Interviewer: The target is an HTH asnC-type domain-containing protein from Pseudomonadota, and the binder is an antibody Fv.

The target sequence is: MIINNDMDQFDLKILKIIQVNNKITSETLAREVGLSSSACQRRINSMRKKKIIEKDVSILSRNKLDRNITIIVQVLSEKEGVEHDVQFKKTMFQAPEVMQCYYITGDYDYVLITTFKDMSEYEKFTRKYFLDNPNIKRFNSMVVMNKVKESLAIPVN

The starting heavy and light chains are: VH: QVQLVQSGAEVKKPGASVKVSCKASGYTFTSSSINWVRQAPGQGLEWMGDIRILDDNKQYDKKFQGRVTMTRDTSISTAYMELSRLRSDDTAVYYCARNNLMSSDRYGLDVWGQGTTVTVSS VL: DIQMTQSPSFLSASVGDRVTITCRASQGISYSLAWYQQKPEKAPKRLIYAASRLQSGVPSRFSGSGSGTEFTLTISSLQPEDFATYYCQQMYSTPRTFGQGTKLEIK

The predicted pose of the binder on its target:
Amino acid sequence: MIINNDMDQFDLKILKIIQVNNKITSETLAREVGLSSSACQRRINSMRKKKIIEKDVSILSRNKLDRNITIIVQVLSEKEGVEHDVQFKKTMFQAPEVMQCYYITGDYDYVLITTFKDMSEYEKFTRKYFLDNPNIKRFNSMVVMNKVKESLAIPVN
Amino acid sequence: QVQLVQSGAEVKKPGASVKVSCKASGYTFTSSSINWVRQAPGQGLEWMGDIRILDDNKQYDKKFQGRVTMTRDTSISTAYMELSRLRSDDTAVYYCARNNLMSSDRYGLDVWGQGTTVTVSS
Amino acid sequence: DIQMTQSPSFLSASVGDRVTITCRASQGISYSLAWYQQKPEKAPKRLIYAASRLQSGVPSRFSGSGSGTEFTLTISSLQPEDFATYYCQQMYSTPRTFGQGTKLEIK
Repeated sequence: MIINNDMDQFDLKILKIIQVNNKITSETLAREVGLSSSACQRRINSMRKKKIIEKDVSILSRNKLDRNITIIVQVLSEKEGVEHDVQFKKTMFQAPEVMQCYYITGDYDYVLITTFKDMSEYEKFTRKYFLDNPNIKRFNSMVVMNKVKESLAIPVN
Repeated sequence: QVQLVQSGAEVKKPGASVKVSCKASGYTFTSSSINWVRQAPGQGLEWMGDIRILDDNKQYDKKFQGRVTMTRDTSISTAYMELSRLRSDDTAVYYCARNNLMSSDRYGLDVWGQGTTVTVSS
Repeated sequence: DIQMTQSPSFLSASVGDRVTITCRASQGISYSLAWYQQKPEKAPKRLIYAASRLQSGVPSRFSGSGSGTEFTLTISSLQPEDFATYYCQQMYSTPRTFGQGTKLEIK
């Protein structure tokens, strides 16, 4: 049965598994899916070529790398000129403290997911990117107290 | 309702110590620093120091370094300022004030306590 | 330490007047400045933060401007309740210094 982008039920089963365990061996994957190891590998290679699998990355320990605080930041910009929005997006894209930046609907224009060593680093970040930028009207930050769920996994049906 | 409520007036002799409390309510205490500001009779405002509640980080004006201690108790949302070796020129109203660190409000002290009068006389 | 100098120290004005108070920093502080109003026997009340942002509940006749080293507080049409002492404060570095104050009196 062809479901999406010429994928079948075996392709979907492979995706369900590898999006949570990318280090699974071809042998273990084959047993769980019901294919040969070579068939699983061909299907994975095809899905990478087609960009169904966009990236392979490692998830790092923030604690062991001294990134102890996660802060969600809502940003409201001044509503003057398209160029200011373009520049802010570029600046956020290049800022290493900013892990995600979303252009959103609602009362704020952006939501940032950021990480810092400590509150002193957060304070320097707000000075550099918000206080010294006259195009930022307001920001509001929320300290993440507990990461209840943090996943890149999506439903695969 | 965001509110800072301070302890009552104190009369002290030179050489004594005073400890003023500042109880916060209506907001997340750990999202702030508490600043201490004093005002001598007929004089302007004088910043003494602050304490960042989340991590107990303290900064004192050099004028008070060695005589002032700022502390906090997060279980009861209360900050304290203790000034030792009091002199007559320490007679003032002592204010606590919130710095909301988690917003653009951080560029000013948005909520003030009612003040605590400390009188130092022999 | 950053010194904050207000001018004038003393101002006499009538109801309805436009009033401007200035605050100068001894070195650049970006937009990290607040303005406070204080009435006798009362705690200060924040009017302006981040140089130009109006505190919620503060009348729109109050406005702030400036950056770097020069800042102004303006009251566009003075009201009877505006007679008070006004302070600026820098929030850029420690110590978080105040200006000496501007006493605004009725003429």

Where is the site?

Designer: It centres on a helical stretch of the target, M119 to D132, and a neighbouring strand, K137 to V143. All structures and outcomes here are predictions, with no experiment behind them. Numbering is sequential along each chain, not by an antibody scheme.

Interviewer: Is heavy R52->F expected to increase affinity for the target?

Designer: Yes, a large increase is expected. In CDR-H2, the arginine lies against target M119, hydrogen-bonds to S120 and forms a salt bridge with E123. Phenylalanine gives up the polar bonds and rests against all of these residues, suggesting that this patch prefers a flat, nonpolar cover. Nearby, heavy L54 reaches target V143, and heavy D55 bonds to the backbone of target M119. This mutant becomes the working design.

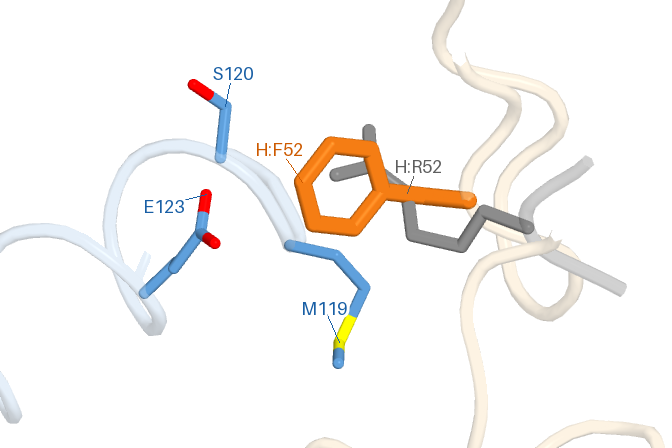
Heavy R52->F beside target M119, S120 and E123, with the old side chain gray, the new one orange and target residues blue. The close-ups each come from a single predicted structure, whose polar contacts are dashed; the text goes by what most predictions agree on, which may be fewer bonds.

Interviewer: Does heavy S104->G/light Y92->F leave affinity intact?

Designer: Yes, predicted affinity is intact. In CDR-H3, glycine loses the serine's packing against target R138 and F139 but keeps the backbone-to-backbone hydrogen bond with F139, which needs no side chain. In CDR-L3, phenylalanine loses packing against target R127. New contacts from heavy N99, L101 and Y107 to target E123 may compensate. Neither substitution is kept.

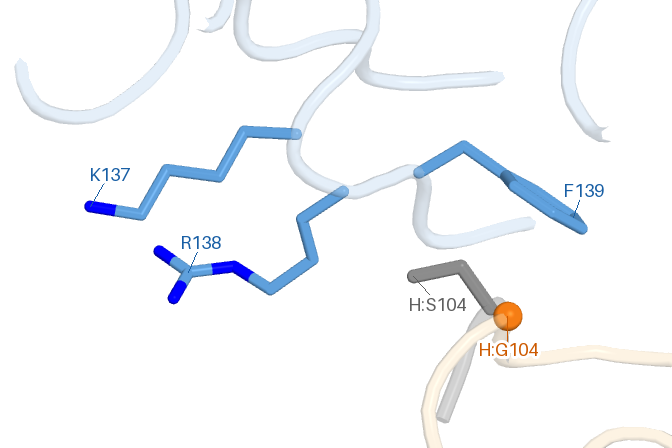
Heavy S104->G with target K137, R138 and F139.

Interviewer: Would light Y92->F alone compromise the hold on the target?

Designer: Unlikely; the modelled hold stays about the same. Without the hydroxyl, the residue stops leaning on target R127, but its backbone still bonds to that arginine. The lost packing seems to matter little, and the working design is unchanged.

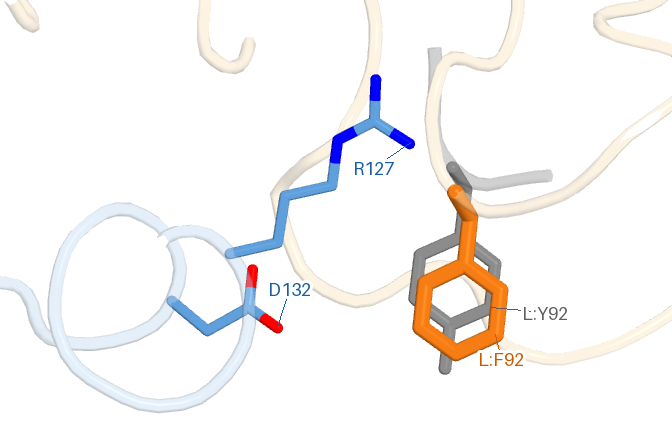
Light Y92->F with target R127 and D132.

Interviewer: Predict the effect of heavy D55->N on complex formation.

Designer: It is predicted to be strongly disfavoured. This CDR-H2 aspartate sits near the like charge of target D118, so neutralising it might look helpful. But it also touches target M119 and bonds to its backbone, where a carboxylate may be a better acceptor than an amide. That remains an inference, because the mutant has no reliable placement on the target. Aspartate stays.

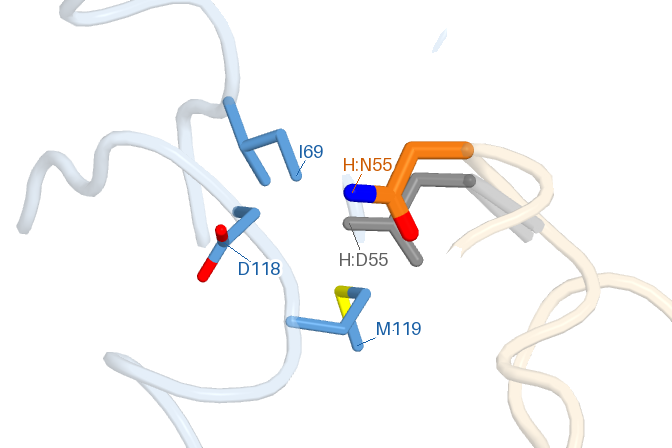
Heavy D55->N with target I69, D118 and M119.

Interviewer: Pick the word for binding with light Y92->R: stronger or weaker?

Designer: Neither; it is predicted to be about equal. Arginine trades the tyrosine's packing and backbone bond with target R127 for a salt bridge to target D132. The exchange appears even, so tyrosine remains.

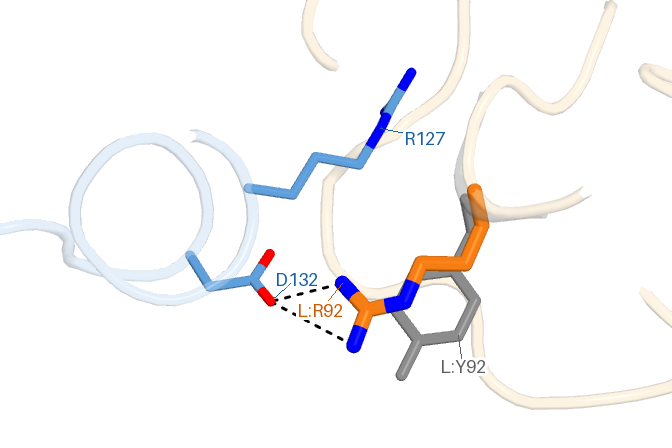
Light Y92->R with target R127 and D132.

Interviewer: Is light S32->W expected to raise affinity?

Designer: No; a large decrease is expected. The small CDR-L1 serine only grazes target L131, and with tryptophan no dependable complex emerges. There is probably too little room for so bulky a ring, and the mutant is dropped.

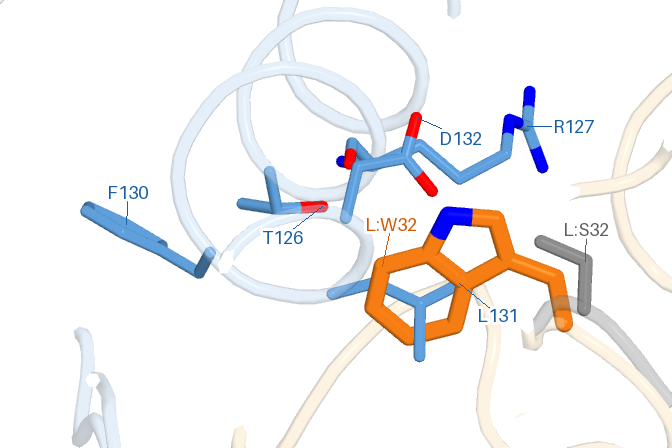
Light S32->W laid onto the earlier design's pose, with target T126, R127, F130, L131 and D132.

Interviewer: Does heavy L54->F preserve affinity?

Designer: Yes, computed affinity is about the same. The CDR-H2 leucine touches target M119 and V143, and phenylalanine extends this to I69 and M145. Meanwhile heavy L101 loses touch with target M119, which may offset the wider hydrophobic contact. Leucine stays.

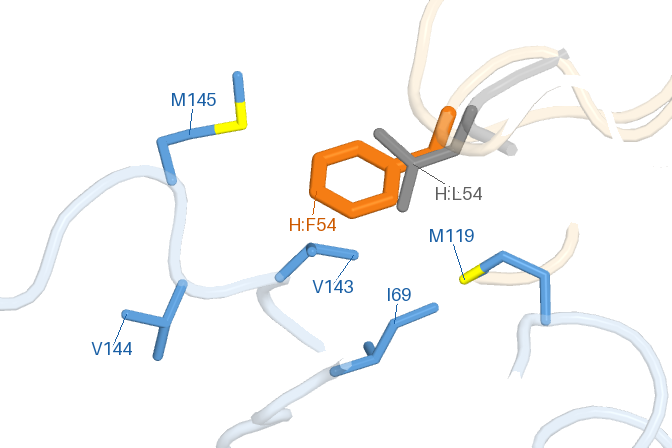
Heavy L54->F with target I69, M119, V143 and M145.

Interviewer: Would heavy L101->F likely compromise the hold?

Designer: Unlikely; the hold is predicted to tighten. This CDR-H3 leucine meets target M119 and bonds through its backbone to Y122. Phenylalanine loses that bond but spreads across target M119, Y122 and E123, plausibly covering the helix more fully. New hydrogen bonds also join heavy N57 to target S120, heavy N99 to target E123, and the heavy M102 backbone to target S141. The working design now carries heavy F52 and F101.

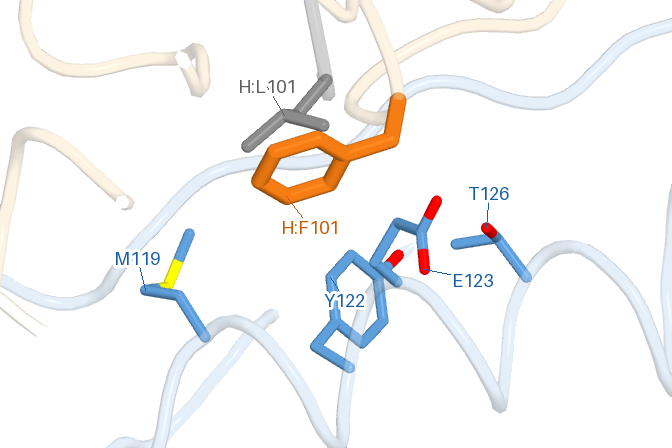
Heavy L101->F with target M119, Y122, E123 and T126.

Interviewer: What is the prediction for complex formation with heavy N57->K?

Designer: It is predicted to be disfavoured. The CDR-H2 asparagine hydrogen-bonds to target D118 and S120. Lysine makes a salt bridge with D118 but lets go of S120, and here the charge pair apparently does not repay that loss. The mutant is set aside.

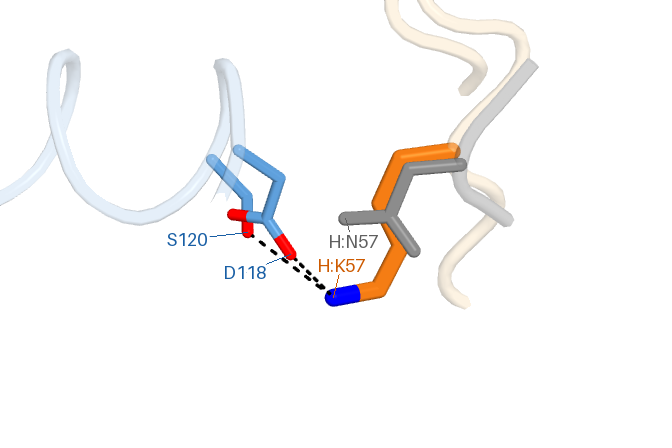
Heavy N57->K with target D118 and S120.

Interviewer: Stronger or weaker for heavy L54->F/heavy M102->F?

Designer: Much weaker, by prediction. Heavy F54 gains target I69 and M145 but leaves M119. In CDR-H3, heavy F102 keeps the backbone pairing with target S141 and gains V143, but loses the methionine's contact with M119 and Y122. Heavy F52 also comes away from target S120 and E123, and heavy N57 from target S120. This pair alone cannot show which substitution is responsible, and neither is kept.

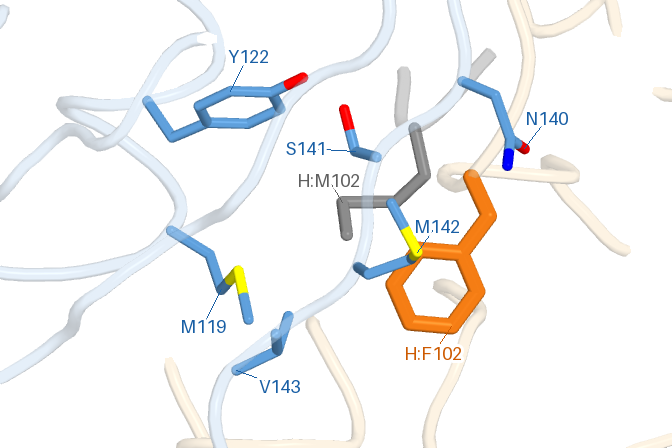
Heavy M102->F with target M119, Y122, S141 and V143.

Interviewer: Is heavy D55->K/light S30->K expected to increase affinity?

Designer: No; a large decrease is expected. In the working design, heavy D55 bonds to the target M119 backbone, and light S30, in CDR-L1, bonds to target D132. Lysines could in principle pair with target D118 and D132, yet no trustworthy arrangement of the complex appears. Losing the aspartate may be enough, given the asparagine result, but the light substitution's share is unknown. Both are discarded.

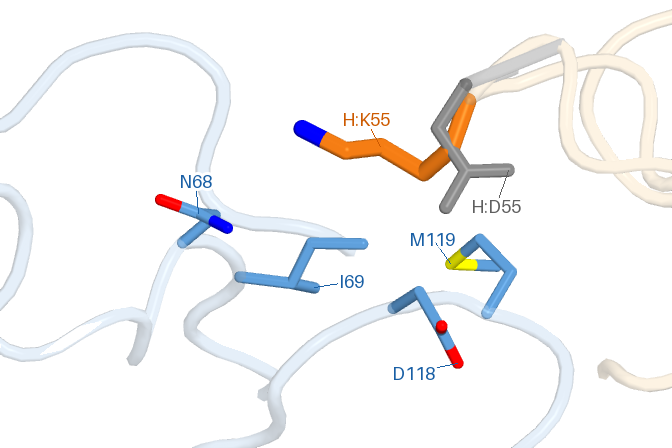
Heavy D55->K laid onto the earlier design's pose, with target N68, I69, D118 and M119.

Interviewer: With heavy F101 now present, does heavy L54->F leave affinity intact?

Designer: No, predicted affinity drops. The ring keeps the leucine's contacts with target M119 and V143 and adds M145. However, heavy N57 loses its bond to target S120, light Y31 its contact with target D132, and light M91 its backbone bond to target R127. A ring tolerated earlier seems to unsettle this version of the interface, so leucine remains.

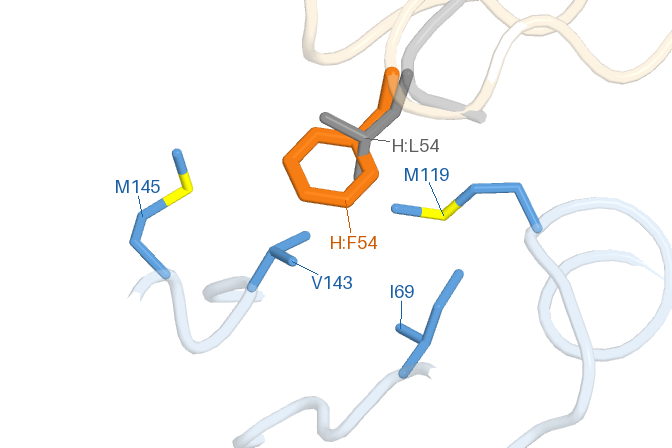
Heavy L54->F with target I69, M119, V143 and M145.

Interviewer: Would light R96->Y likely loosen the hold?

Designer: Unlikely; the computed hold is about the same. The CDR-L3 arginine forms a salt bridge with target E123 but sits near the positive target R127. Tyrosine avoids that repulsion and hydrogen-bonds to E123, while heavy D50 ends up near the same negative glutamate. The electrostatic gains and losses may cancel. Arginine stays.

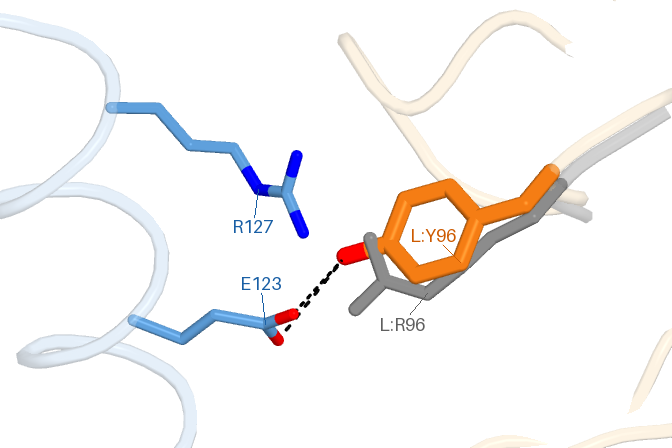
Light R96->Y with target E123 and R127.

Interviewer: Predict how heavy F52->D/light R53->G affects complex formation.

Designer: It is predicted to be strongly disfavoured. Aspartate replaces the ring covering target M119, S120 and E123, and would put a negative charge near that glutamate. Glycine removes the CDR-L2 side chain that bonds to the target L131 backbone. Either could hurt, and the mutant's position is too uncertain to inspect. Neither is carried forward.

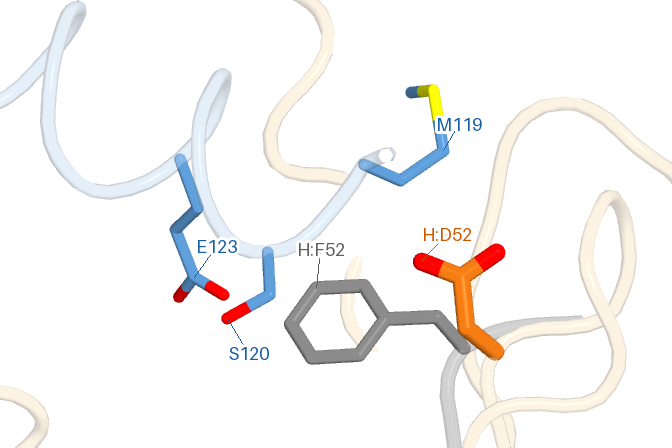
Heavy F52->D with target M119, S120 and E123.

Interviewer: Which word fits heavy M102->F by itself: stronger or weaker?

Designer: Weaker, and the predicted loss is large. Phenylalanine retains the methionine's contacts with target M119, Y122 and S141 and adds V143, so the local contacts do not explain it. Farther off, heavy F52 again parts from target S120 and E123, and heavy N57 from target S120. A rigid ring may displace CDR-H2 where flexible methionine does not. Methionine stays.

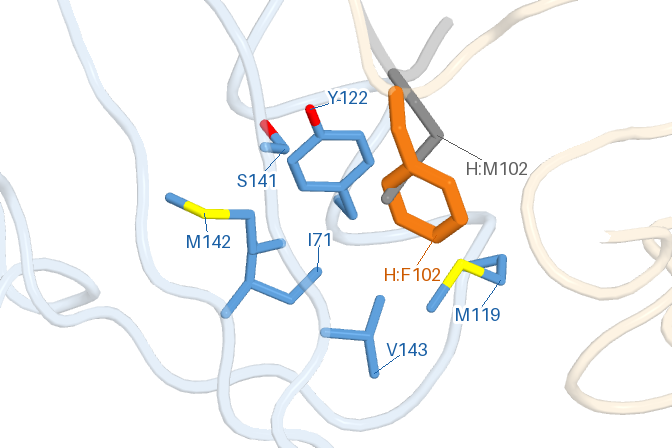
Heavy M102->F with target I71, M119, Y122, S141 and V143.

Interviewer: Is heavy S31->L/heavy N57->K expected to increase affinity?

Designer: Yes, an increase is expected. The CDR-H1 serine has no consistent contact, whereas leucine reaches the hydrophobic target V143, taking over from heavy L54. Lysine forms its salt bridge with target D118 and this time keeps the asparagine's bond to S120, packing against it too. Since lysine alone fares worse in the same background, adding leucine makes the difference, perhaps by settling the loops. Whether leucine would help alone is unknown. Both join the working design.

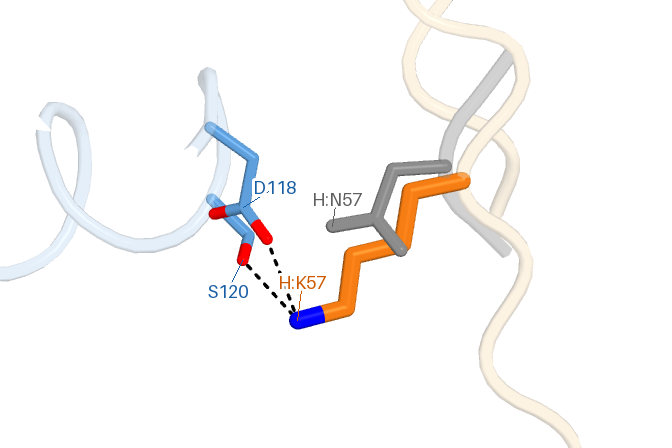
Heavy N57->K with target D118 and S120.

Interviewer: Does heavy S103->G leave affinity intact?

Designer: No, modelled affinity drops. Serine and glycine alike only brush target F139 and N140, so the contacts offer no explanation. Glycine may make CDR-H3 too flexible beside the target strand. Serine stays.

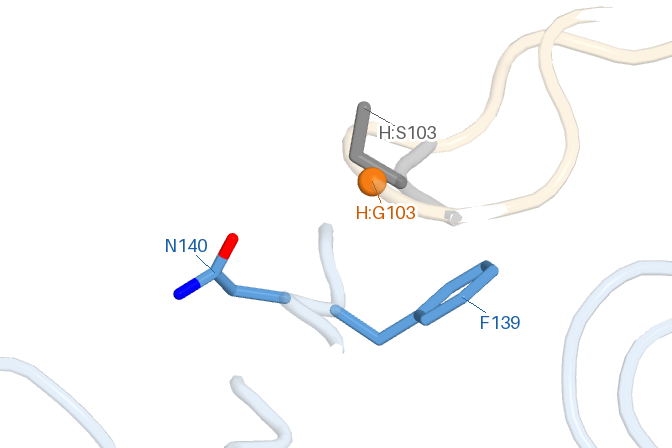
Heavy S103->G with target F139 and N140.

Interviewer: Which design comes out best overall?

Designer: The one carrying heavy S31->L/R52->F/N57->K/L101->F, with the light chain unchanged. It is predicted to bind far better than the start, and its interface is modelled with confidence.

Its sequence is: VH: QVQLVQSGAEVKKPGASVKVSCKASGYTFTLSSINWVRQAPGQGLEWMGDIFILDDKKQYDKKFQGRVTMTRDTSISTAYMELSRLRSDDTAVYYCARNNFMSSDRYGLDVWGQGTTVTVSS VL: DIQMTQSPSFLSASVGDRVTITCRASQGISYSLAWYQQKPEKAPKRLIYAASRLQSGVPSRFSGSGSGTEFTLTISSLQPEDFATYYCQQMYSTPRTFGQGTKLEIK

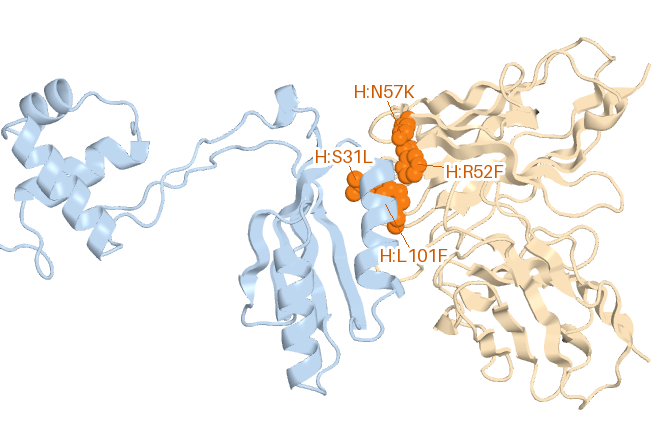
The whole final complex, with the target pale blue, the binder pale orange and side chains that differ from the start as orange spheres.

Interviewer: What does this target want from a binder?

Designer: The predictions favour aromatic rings at heavy 52 and 101, covering the target helix around M119 and E123. Beside them, they favour aspartate at heavy 55 for the target M119 backbone, and a side chain at heavy 57 that bonds to both target D118 and S120. Lysine serves there when accompanied by leucine at heavy 31, which covers target V143. Along the strand, they favour CDR-H3 backbone pairing with target F139 and S141, with flexible methionine at heavy 102 and serine at heavy 103. Light 92 and 96 tolerate the substitutions tried, without gain.

They argue against phenylalanine at heavy 102, or at heavy 54 once heavy F101 is present, and against tryptophan at light 32, glycine at heavy 103 and giving up heavy D55. Extra local contact is not expected to pay when it comes at the cost of the grip around target S120.